The starting design is a 121-residue nanobody directed against a PqqD family peptide modification chaperone from Hydrocarboniphaga. It sits with CDR3 against a largely helical patch of the target, while CDR1, CDR2 and part of the framework cover the neighbouring strands. All structures here are predictions, and effects on binding are computed from them rather than measured.

Target sequence: MQDFEPGAARGLLRLAQGYKVIAAKRSLSGPGGMIPVNELGLAILNLCNGTLDAQGIESRVRGQFGGSTQDLEEFIGALKTRGWISCD

Starting design: QVQLQESGGGLVQAGGSLRLSCAASGTTISNRELGWYRQAPGKEREFVAAIFRNGSTNYADSVKGRFTISRDNAKNTVYLQMNSLKPEDTAVYYCAVEDSKGYHFGLLDYWGQGTQVTVSS

Predicted complex (target, then binder):
């Protein structure tokens, strides 16, 4: 079962409170304003919906955008460090 | 050191045209996503146009049909051709380019200083 229970699952990623992807503006919207992102950033952030862990997100984007697993892991880690995504 | 330098802004009458240039140094722009953004006084910076790694483009609804983004890899320069300008296009225009690696991988990390475009009625 791929469904998850909110707030209980470890490793599942979602946008932090107050953050939303605004695709038409190619940006992540948050409390401090708009953060412009590229195509890969949009794809990753749209997958941060509480249903996938980092590896699940990486597997979905890697075939489309290329890049090493290490680069993807570093970027996702940076999203957590910046407080833009949270780990449930 | 990556540097982006915009030029080509200025004062223009409504209905007129301008071509903005953004020259890059310290990196190449080929196979990189690039974009133009703008910020009017008292407003948030907003997306204008992007050219993607594969050469396809995307535009904000407010500029579709009037603005064209392009690049010249040999000159390491990105352009914004702006036609049929309106007073609401008045803003500082910034170019940006993505970083291709690491924890900046999904962001537009490098930005120019901006060039002022003022459209009078």
């Amino acid at each position: 079962m791929q469904d998850f229970e909110p707030g209980a699952a470890r490793g599942l990623l979602r946008l932090a409170q107050g953050y939303k992807v605004i695709a038409a503006k190619r940006s992540l919207s948050g409390p401090g304003g708009m953060i412009p992102v590229n195509e890969l950033g949009l794809a990753i952030l749209n997958l941060c919906n509480g249903t996938l862990d980092a590896q699940g997100i990486e597997s979905r984007v890697r075939g489309q955008f290329g890049g090493s697993t290490q680069d993807l892991e570093e970027f996702i880690g940076a999203l957590k460090t910046r407080g833009w995504i949270s780990c449930d | 050191q990556v540097q982006l330098q915009e030029s080509g802004g200025g004062l223009v009458q409504a209905g007129g045209s301008l071509r903005l240039s953004c020259a890059a140094s310290g990196t190449t722009i080929s196979n990189r996503e690039l974009g133009w953004y703008r910020q009017a006084p008292g407003k948030e910076r907003e997306f204008v146009a992007a050219i993607f790694r594969n050469g396809s483009t995307n535009y904000a609804d407010s500029v579709k049909g009037r603005f064209t983004i392009s690049r010249d890899n040999a000159k390491n320069t990105v352009y914004l051709q702006m036609n049929s300008l309106k007073p609401e296009d008045t803003a500082v225009y910034y170019c940006a380019v993505e970083d291709s690696k690491g924890y900046h991988f999904g962001l537009l990390d490098y930005w120019g200083q901006g060039t002022q475009v003022t459209v009078s009625s």

Numbering is sequential along each chain and follows no antibody scheme. In CDR3, Phe105 and Leu107 share the target's Phe75, and the backbones of Phe105 and Gly106 hydrogen-bond to the target's Asn38. Glu33 in CDR1 pairs with target Arg26, and the framework's Tyr37 and Trp111 rest against target Pro36. Mutations are always in the binder, and each variant is compared with its parent, the best design up to that point.

Consider Gly102→Leu with Phe105→Leu. The Gly102 backbone hydrogen-bonds to target Asp71, and Phe105 lies among target Leu40, Gly67, Asp71, Leu72 and Phe75. The pair is predicted to worsen binding greatly and is dropped. The variant cannot be placed reliably on the target. A side chain at 102 may disturb the loop, or leucine may fit the phenylalanine's site poorly.

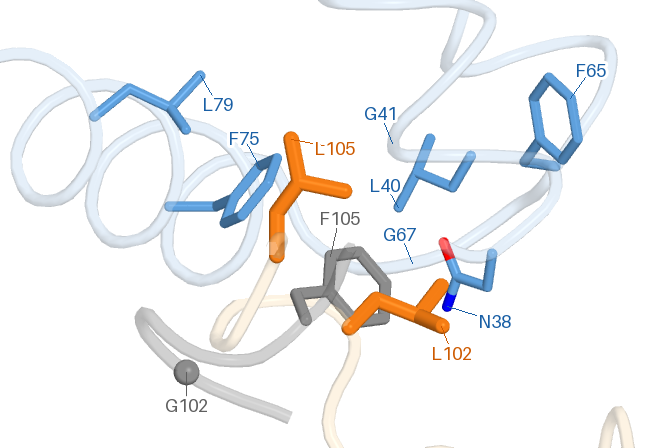
Phe105→Leu and Gly102→Leu laid onto the parent's pose, with old side chains gray, new ones orange and target residues, including Leu40 and Phe75, blue. In every panel, a dashed line is a polar contact in that particular model; the text follows the consensus of the predictions, so the two can differ.

Asn58→Arg and Tyr103→Ser follow. Asn58, in CDR2, only grazes target Arg26, while Tyr103 rests on target Ala78 and hydrogen-bonds to Arg82 through its backbone. The mutant should bind far more avidly, and it becomes the parent. Arg58 forms a salt bridge with target Glu39, despite approaching the like-charged Arg26. Ser103 keeps the backbone bond, although Leu107 loses target Trp84. The new charge pair, the smaller residue at 103, or both could account for the gain.

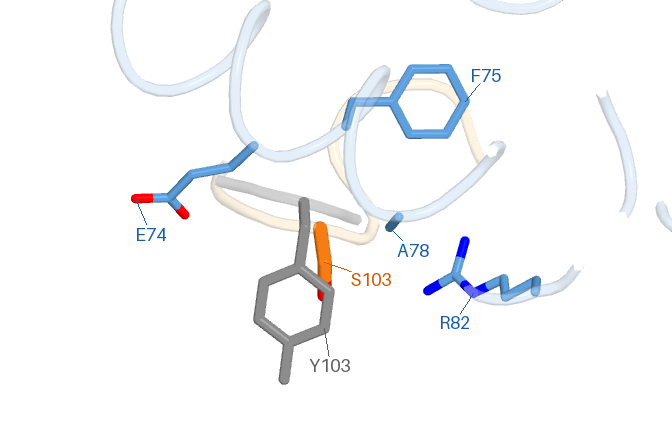
Tyr103→Ser beside target Glu74, Phe75, Ala78 and Arg82.

Ser103→Tyr is combined with Leu108→Tyr. Ser103 holds the backbone bond to target Arg82, and Leu108 covers target Pro36, Val37 and Asn38, with a backbone bond to Pro36. Predicted affinity falls sharply, and the parent stands. Tyr108 covers the same residues without that bond, and Tyr103 finds no stable partner. The framework gains bonds to target Arg26 and Met34, but Gly102 and Phe105 lose theirs to Asp71 and Asn38, suggesting that CDR3 has been displaced.

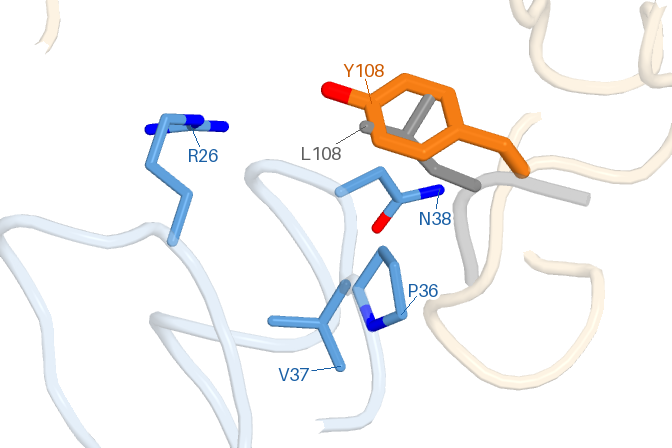
Leu108→Tyr beside target Arg26, Pro36, Val37 and Asn38.

The next variant carries Phe52→Lys, Ser100→Gly and Phe105→Ile. Phe52, in CDR2, leans on target Glu39, Ser100 brushes target Asp71, and Phe105 occupies the site around target Leu40 and Phe75. The modelled complex is tighter than the parent's, and all three mutations are kept. Lys52 adds a salt bridge to Glu39, plausibly a better match for a carboxylate than an aromatic ring. Ile105 retains Leu40, Asp71, Phe75 and the backbone bond to Asn38, while Gly100 makes no lasting contact. Ser103 now meets target Glu74. The separate contributions are unresolved.

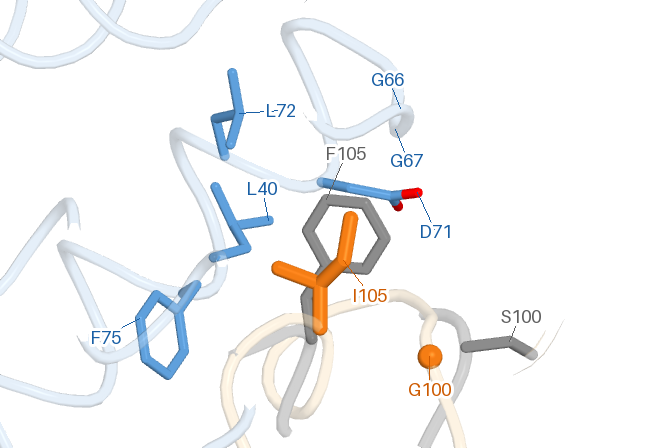
Phe105→Ile and Ser100→Gly, with target Leu40, Asp71, Leu72 and Phe75.

Lys101→Arg, Ile105→Lys and Gly106→Tyr come together. Lys101 hardly reaches target Asp71, Ile105 lies against target Leu40 and Phe75, and Gly106 bonds backbone to backbone with target Asn38. Introduced into this binder, they are a large predicted setback and are discarded. No dependable binding mode emerges. A charge in a hydrophobic site and a ring in place of a closely held glycine are both likely liabilities.

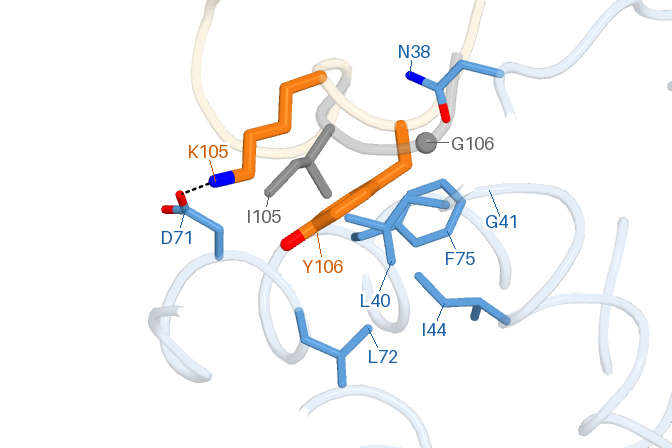
Gly106→Tyr and Ile105→Lys, with target Asn38, Leu40, Gly41 and Phe75.

Consider Gly106→Tyr again, now with Ala50→Leu. Gly106 supplies the backbone bond to target Asn38, and Ala50 lightly touches target Arg26. This pair is expected to weaken binding severely, so the parent is unchanged. The placement is again uncertain. The shared tyrosine points to a lack of room at 106, although Leu50 could also crowd the interface.

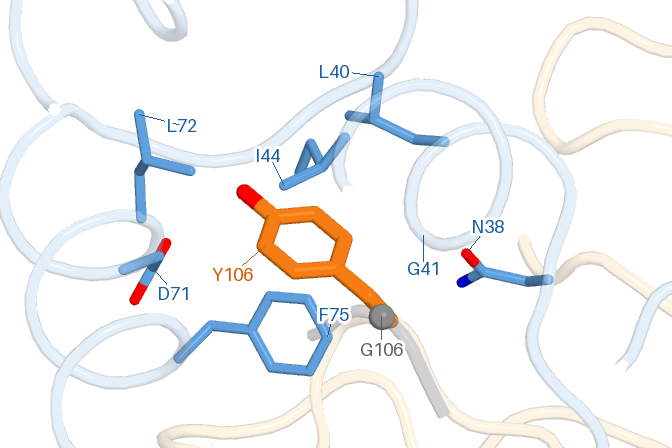
Gly106→Tyr near target Asn38, Leu40, Gly41 and Ile44.

Ile105→Ser, Gly106→Met and Leu108→Thr alter the stretch that runs past target Asn38. All three original residues contact it, with Ile105 also on target Leu40 and Phe75 and Leu108 on Pro36 and Val37. The mutant should bind far less avidly and is set aside. It yields no trustworthy complex. Serine and threonine probably give up nonpolar surface, while methionine adds bulk where there was none.

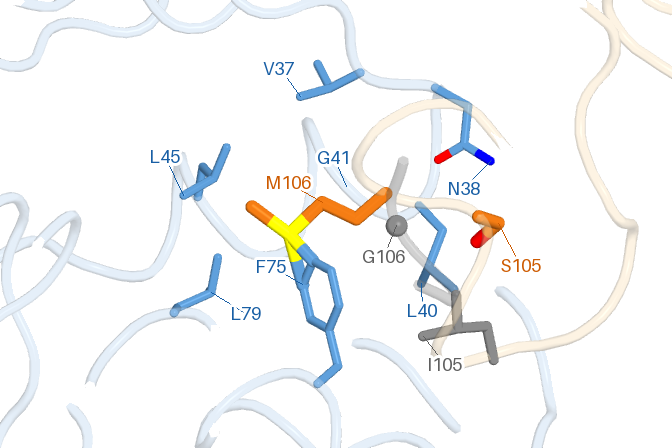
Gly106→Met and Ile105→Ser, with target Val37, Asn38, Leu40 and Phe75.

Arg58→Asp, Ser103→Phe and Leu107→Ile are tried next. Arg58 is by now only loosely in touch with target Arg26 and Glu39, Ser103 meets target Glu74, and Leu107 rests on target Phe75. Computed affinity drops steeply, and none is retained. Asp58 gains a salt bridge to Arg26 and Phe103 still meets Glu74, but Ile107 only skims Phe75, and Leu108 loses target Val37 and Asn38. The new charge pair apparently cannot offset looser CDR3 packing, perhaps caused by isoleucine's branch close to the backbone.

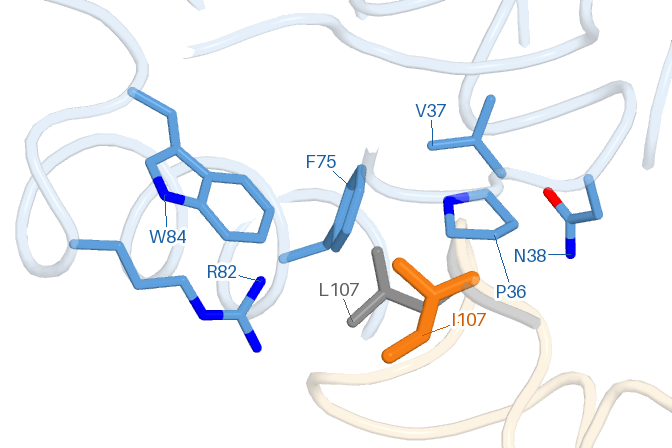
Leu107→Ile among target Pro36, Val37, Asn38, Phe75 and Trp84.

His104→Asp is paired with Leu108→Tyr. His104 makes glancing contact with target Arg82, and Leu108 lies over target Pro36, Val37 and Asn38. The complex is predicted to be tighter, and this variant becomes the parent. Asp104 forms a salt bridge with Arg82, and Tyr108 preserves the leucine's partners. Leu107 regains target Trp84 and adds a backbone bond to Asn38. The charge pair is an appealing explanation, though it is not isolated. Tyr108 is evidently acceptable here, which casts suspicion on Tyr103 in the earlier pairing.

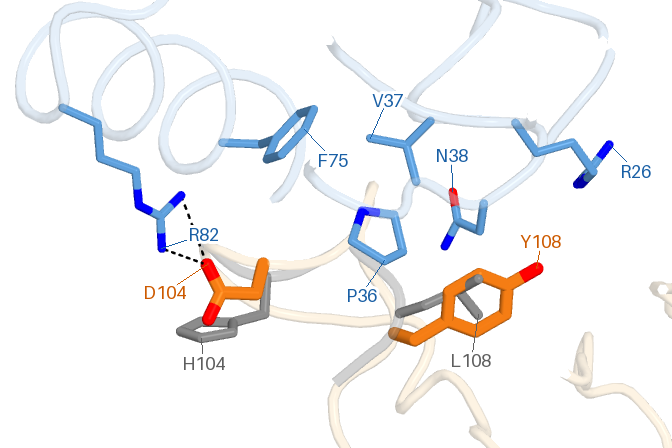
Leu108→Tyr and His104→Asp, with target Pro36, Val37, Asn38 and Arg82.

Gly102→Ser accompanies Leu107→Gly. Gly102 bonds through its backbone to target Asp71, and Leu107 nestles among target Val37, Phe75 and Trp84. In this binder the mutations are a major setback for predicted binding and are not kept. The binder's position becomes uncertain. Removing the leucine side chain would empty a hydrophobic site, and serine may restrict the turn at 102.

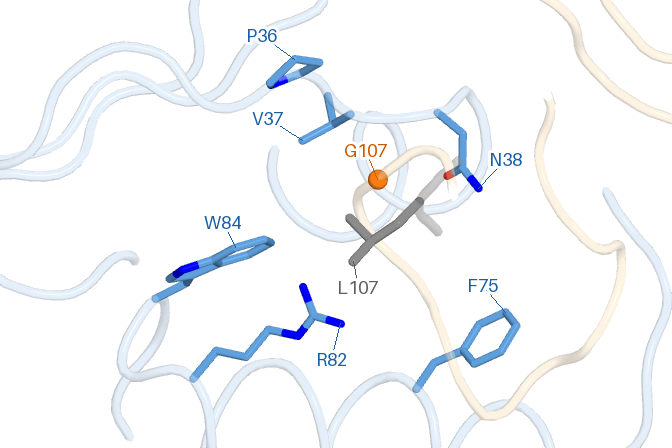
Leu107→Gly beside target Val37, Phe75 and Trp84.

Consider Asp104→Leu with Leu107→Val, which replaces the partner of target Arg82 and the leucine against target Val37, Phe75 and Trp84. The combination is predicted to worsen binding markedly and is dropped. Leu104 has only marginal contact with Phe75 and Arg82, and Val107 keeps just its backbone bond to target Asn38. Leucine cannot form the salt bridge, and valine seems too short to reach the aromatic residues.

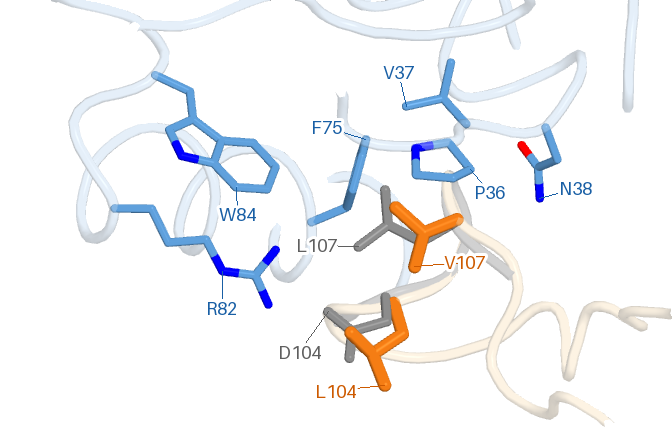
Leu107→Val and Asp104→Leu, with target Val37, Phe75, Arg82 and Trp84.

Lys52→Arg and Tyr108→Gly change the lysine paired with target Glu39 and the ring covering target Pro36, Val37 and Asn38. The mutant should bind much less avidly, leaving the parent in place. No convincing arrangement is found. Because arginine keeps the charge, the missing side chain at 108 is the likelier cause.

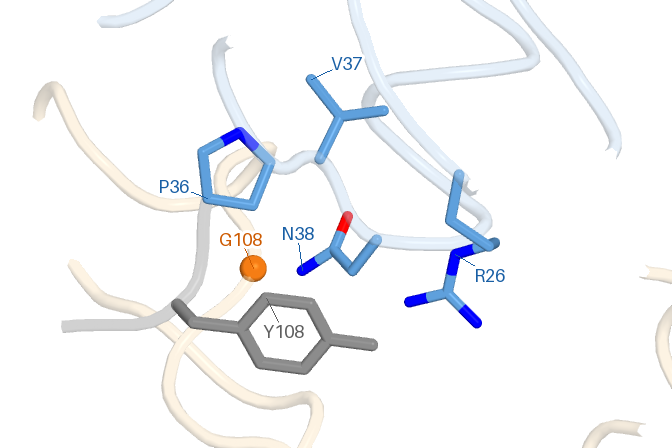
Tyr108→Gly near target Pro36, Val37 and Asn38.

Lys52→Asn, Glu98→Gln and Ser103→Tyr follow. Lys52 pairs with target Glu39, Glu98 hydrogen-bonds to target Asn38, and Ser103 touches target Glu74. Predicted affinity is greatly reduced, and the variant is discarded. Asn52 offers Glu39 only a neutral hydrogen bond, Gln98 touches Asn38 without bonding, and Tyr108 loses target Pro36. Tyr103 reaches target Glu74, Ala78 and Arg82, but this does not appear to compensate for the weakened polar links.

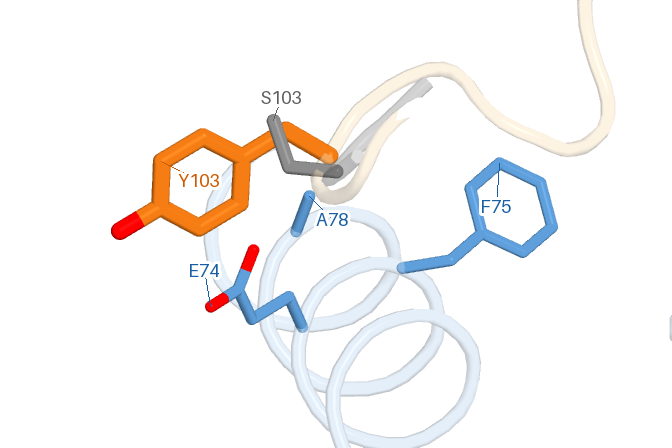
Ser103→Tyr beside target Glu74, Phe75 and Ala78.

Ser103→Glu and Asp104→Glu affect the residues facing target Glu74 and Arg82, respectively. The modelled complex is less tight than the parent's, by a clear but not large margin, and the parent is retained. Both contacts survive, including the salt bridge, so they do not explain the loss. Repulsion between Glu103 and Glu74, or the extra flexibility of Glu104, may contribute.

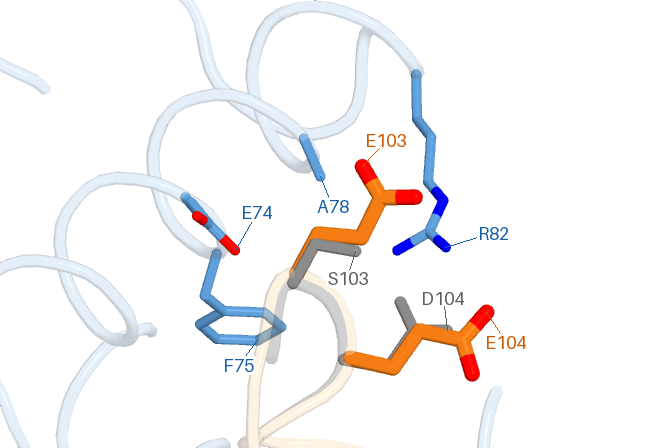
Ser103→Glu and Asp104→Glu, with target Glu74, Ala78 and Arg82.

Gly102→Arg and Leu107→Trp replace the glycine bonded to target Asp71 and the leucine among target Val37, Phe75 and Trp84. Together they are a large predicted setback for binding and are not carried forward. Yet Arg102 forms a salt bridge with Asp71 and a hydrogen bond to target Gln70, and Trp107 extends to target Ile35 and Leu79. These richer contacts leave the result unexplained, although strain in the loop is possible.

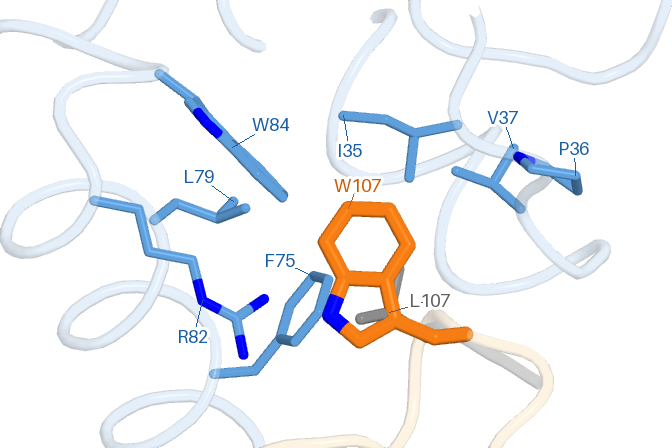
Leu107→Trp among target Ile35, Val37, Phe75, Leu79 and Trp84.

Consider Arg58→His with Gly106→Pro. Arg58 lies near the like-charged target Arg26, and Gly106 bonds to the backbone of target Asn38. The pair is expected to worsen binding greatly and is dropped. The complex cannot be modelled with confidence. Proline lacks an amide hydrogen and constrains the backbone, so it probably disrupts the pairing with Asn38.

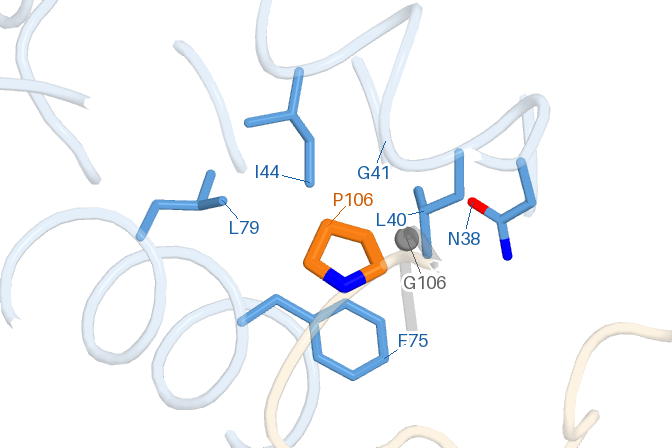
Gly106→Pro near target Asn38, Leu40, Gly41 and Phe75.

The best design overall is the variant that introduced His104→Asp and Leu108→Tyr, and it also carries Phe52→Lys, Asn58→Arg, Ser100→Gly, Tyr103→Ser and Phe105→Ile. Its interface is confidently modelled, and it is predicted to bind far better than the starting design.

Final design: QVQLQESGGGLVQAGGSLRLSCAASGTTISNRELGWYRQAPGKEREFVAAIKRNGSTRYADSVKGRFTISRDNAKNTVYLQMNSLKPEDTAVYYCAVEDGKGSDIGLYDYWGQGTQVTVSS

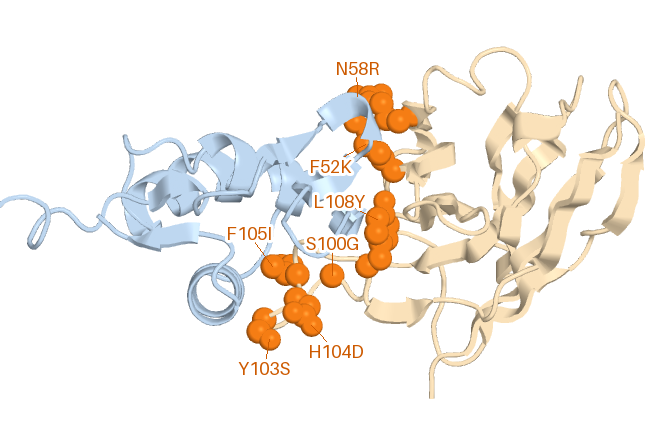
The final complex, with the target pale blue, the binder pale orange and side chains that differ from the start as orange spheres.

For this target, the predictions favor a CDR3 that hydrogen-bonds to Asn38 through the backbone of binder positions 105 to 107 and through Glu98. Around that anchor they favor hydrophobic side chains: isoleucine at 105 against target Leu40 and Phe75, leucine at 107 against Val37, Phe75 and Trp84, and tyrosine or leucine at 108 over Pro36. Glycine is preferred at 102 and 106, and serine at 103. Complementary charges flank this core, with binder Glu33, Lys52 and Asp104 meeting target Arg26, Glu39 and Arg82, respectively, while the framework covers target Lys25, Met34 and Pro36.

The predictions disfavor side chains at the two glycines, bulk or negative charge at 103, polar residues at 105, reshaping Leu107 and shrinking 108. Since every variant combines mutations, these preferences are inferred from recurring patterns, and an added salt bridge or wider contact does not by itself ensure better predicted binding.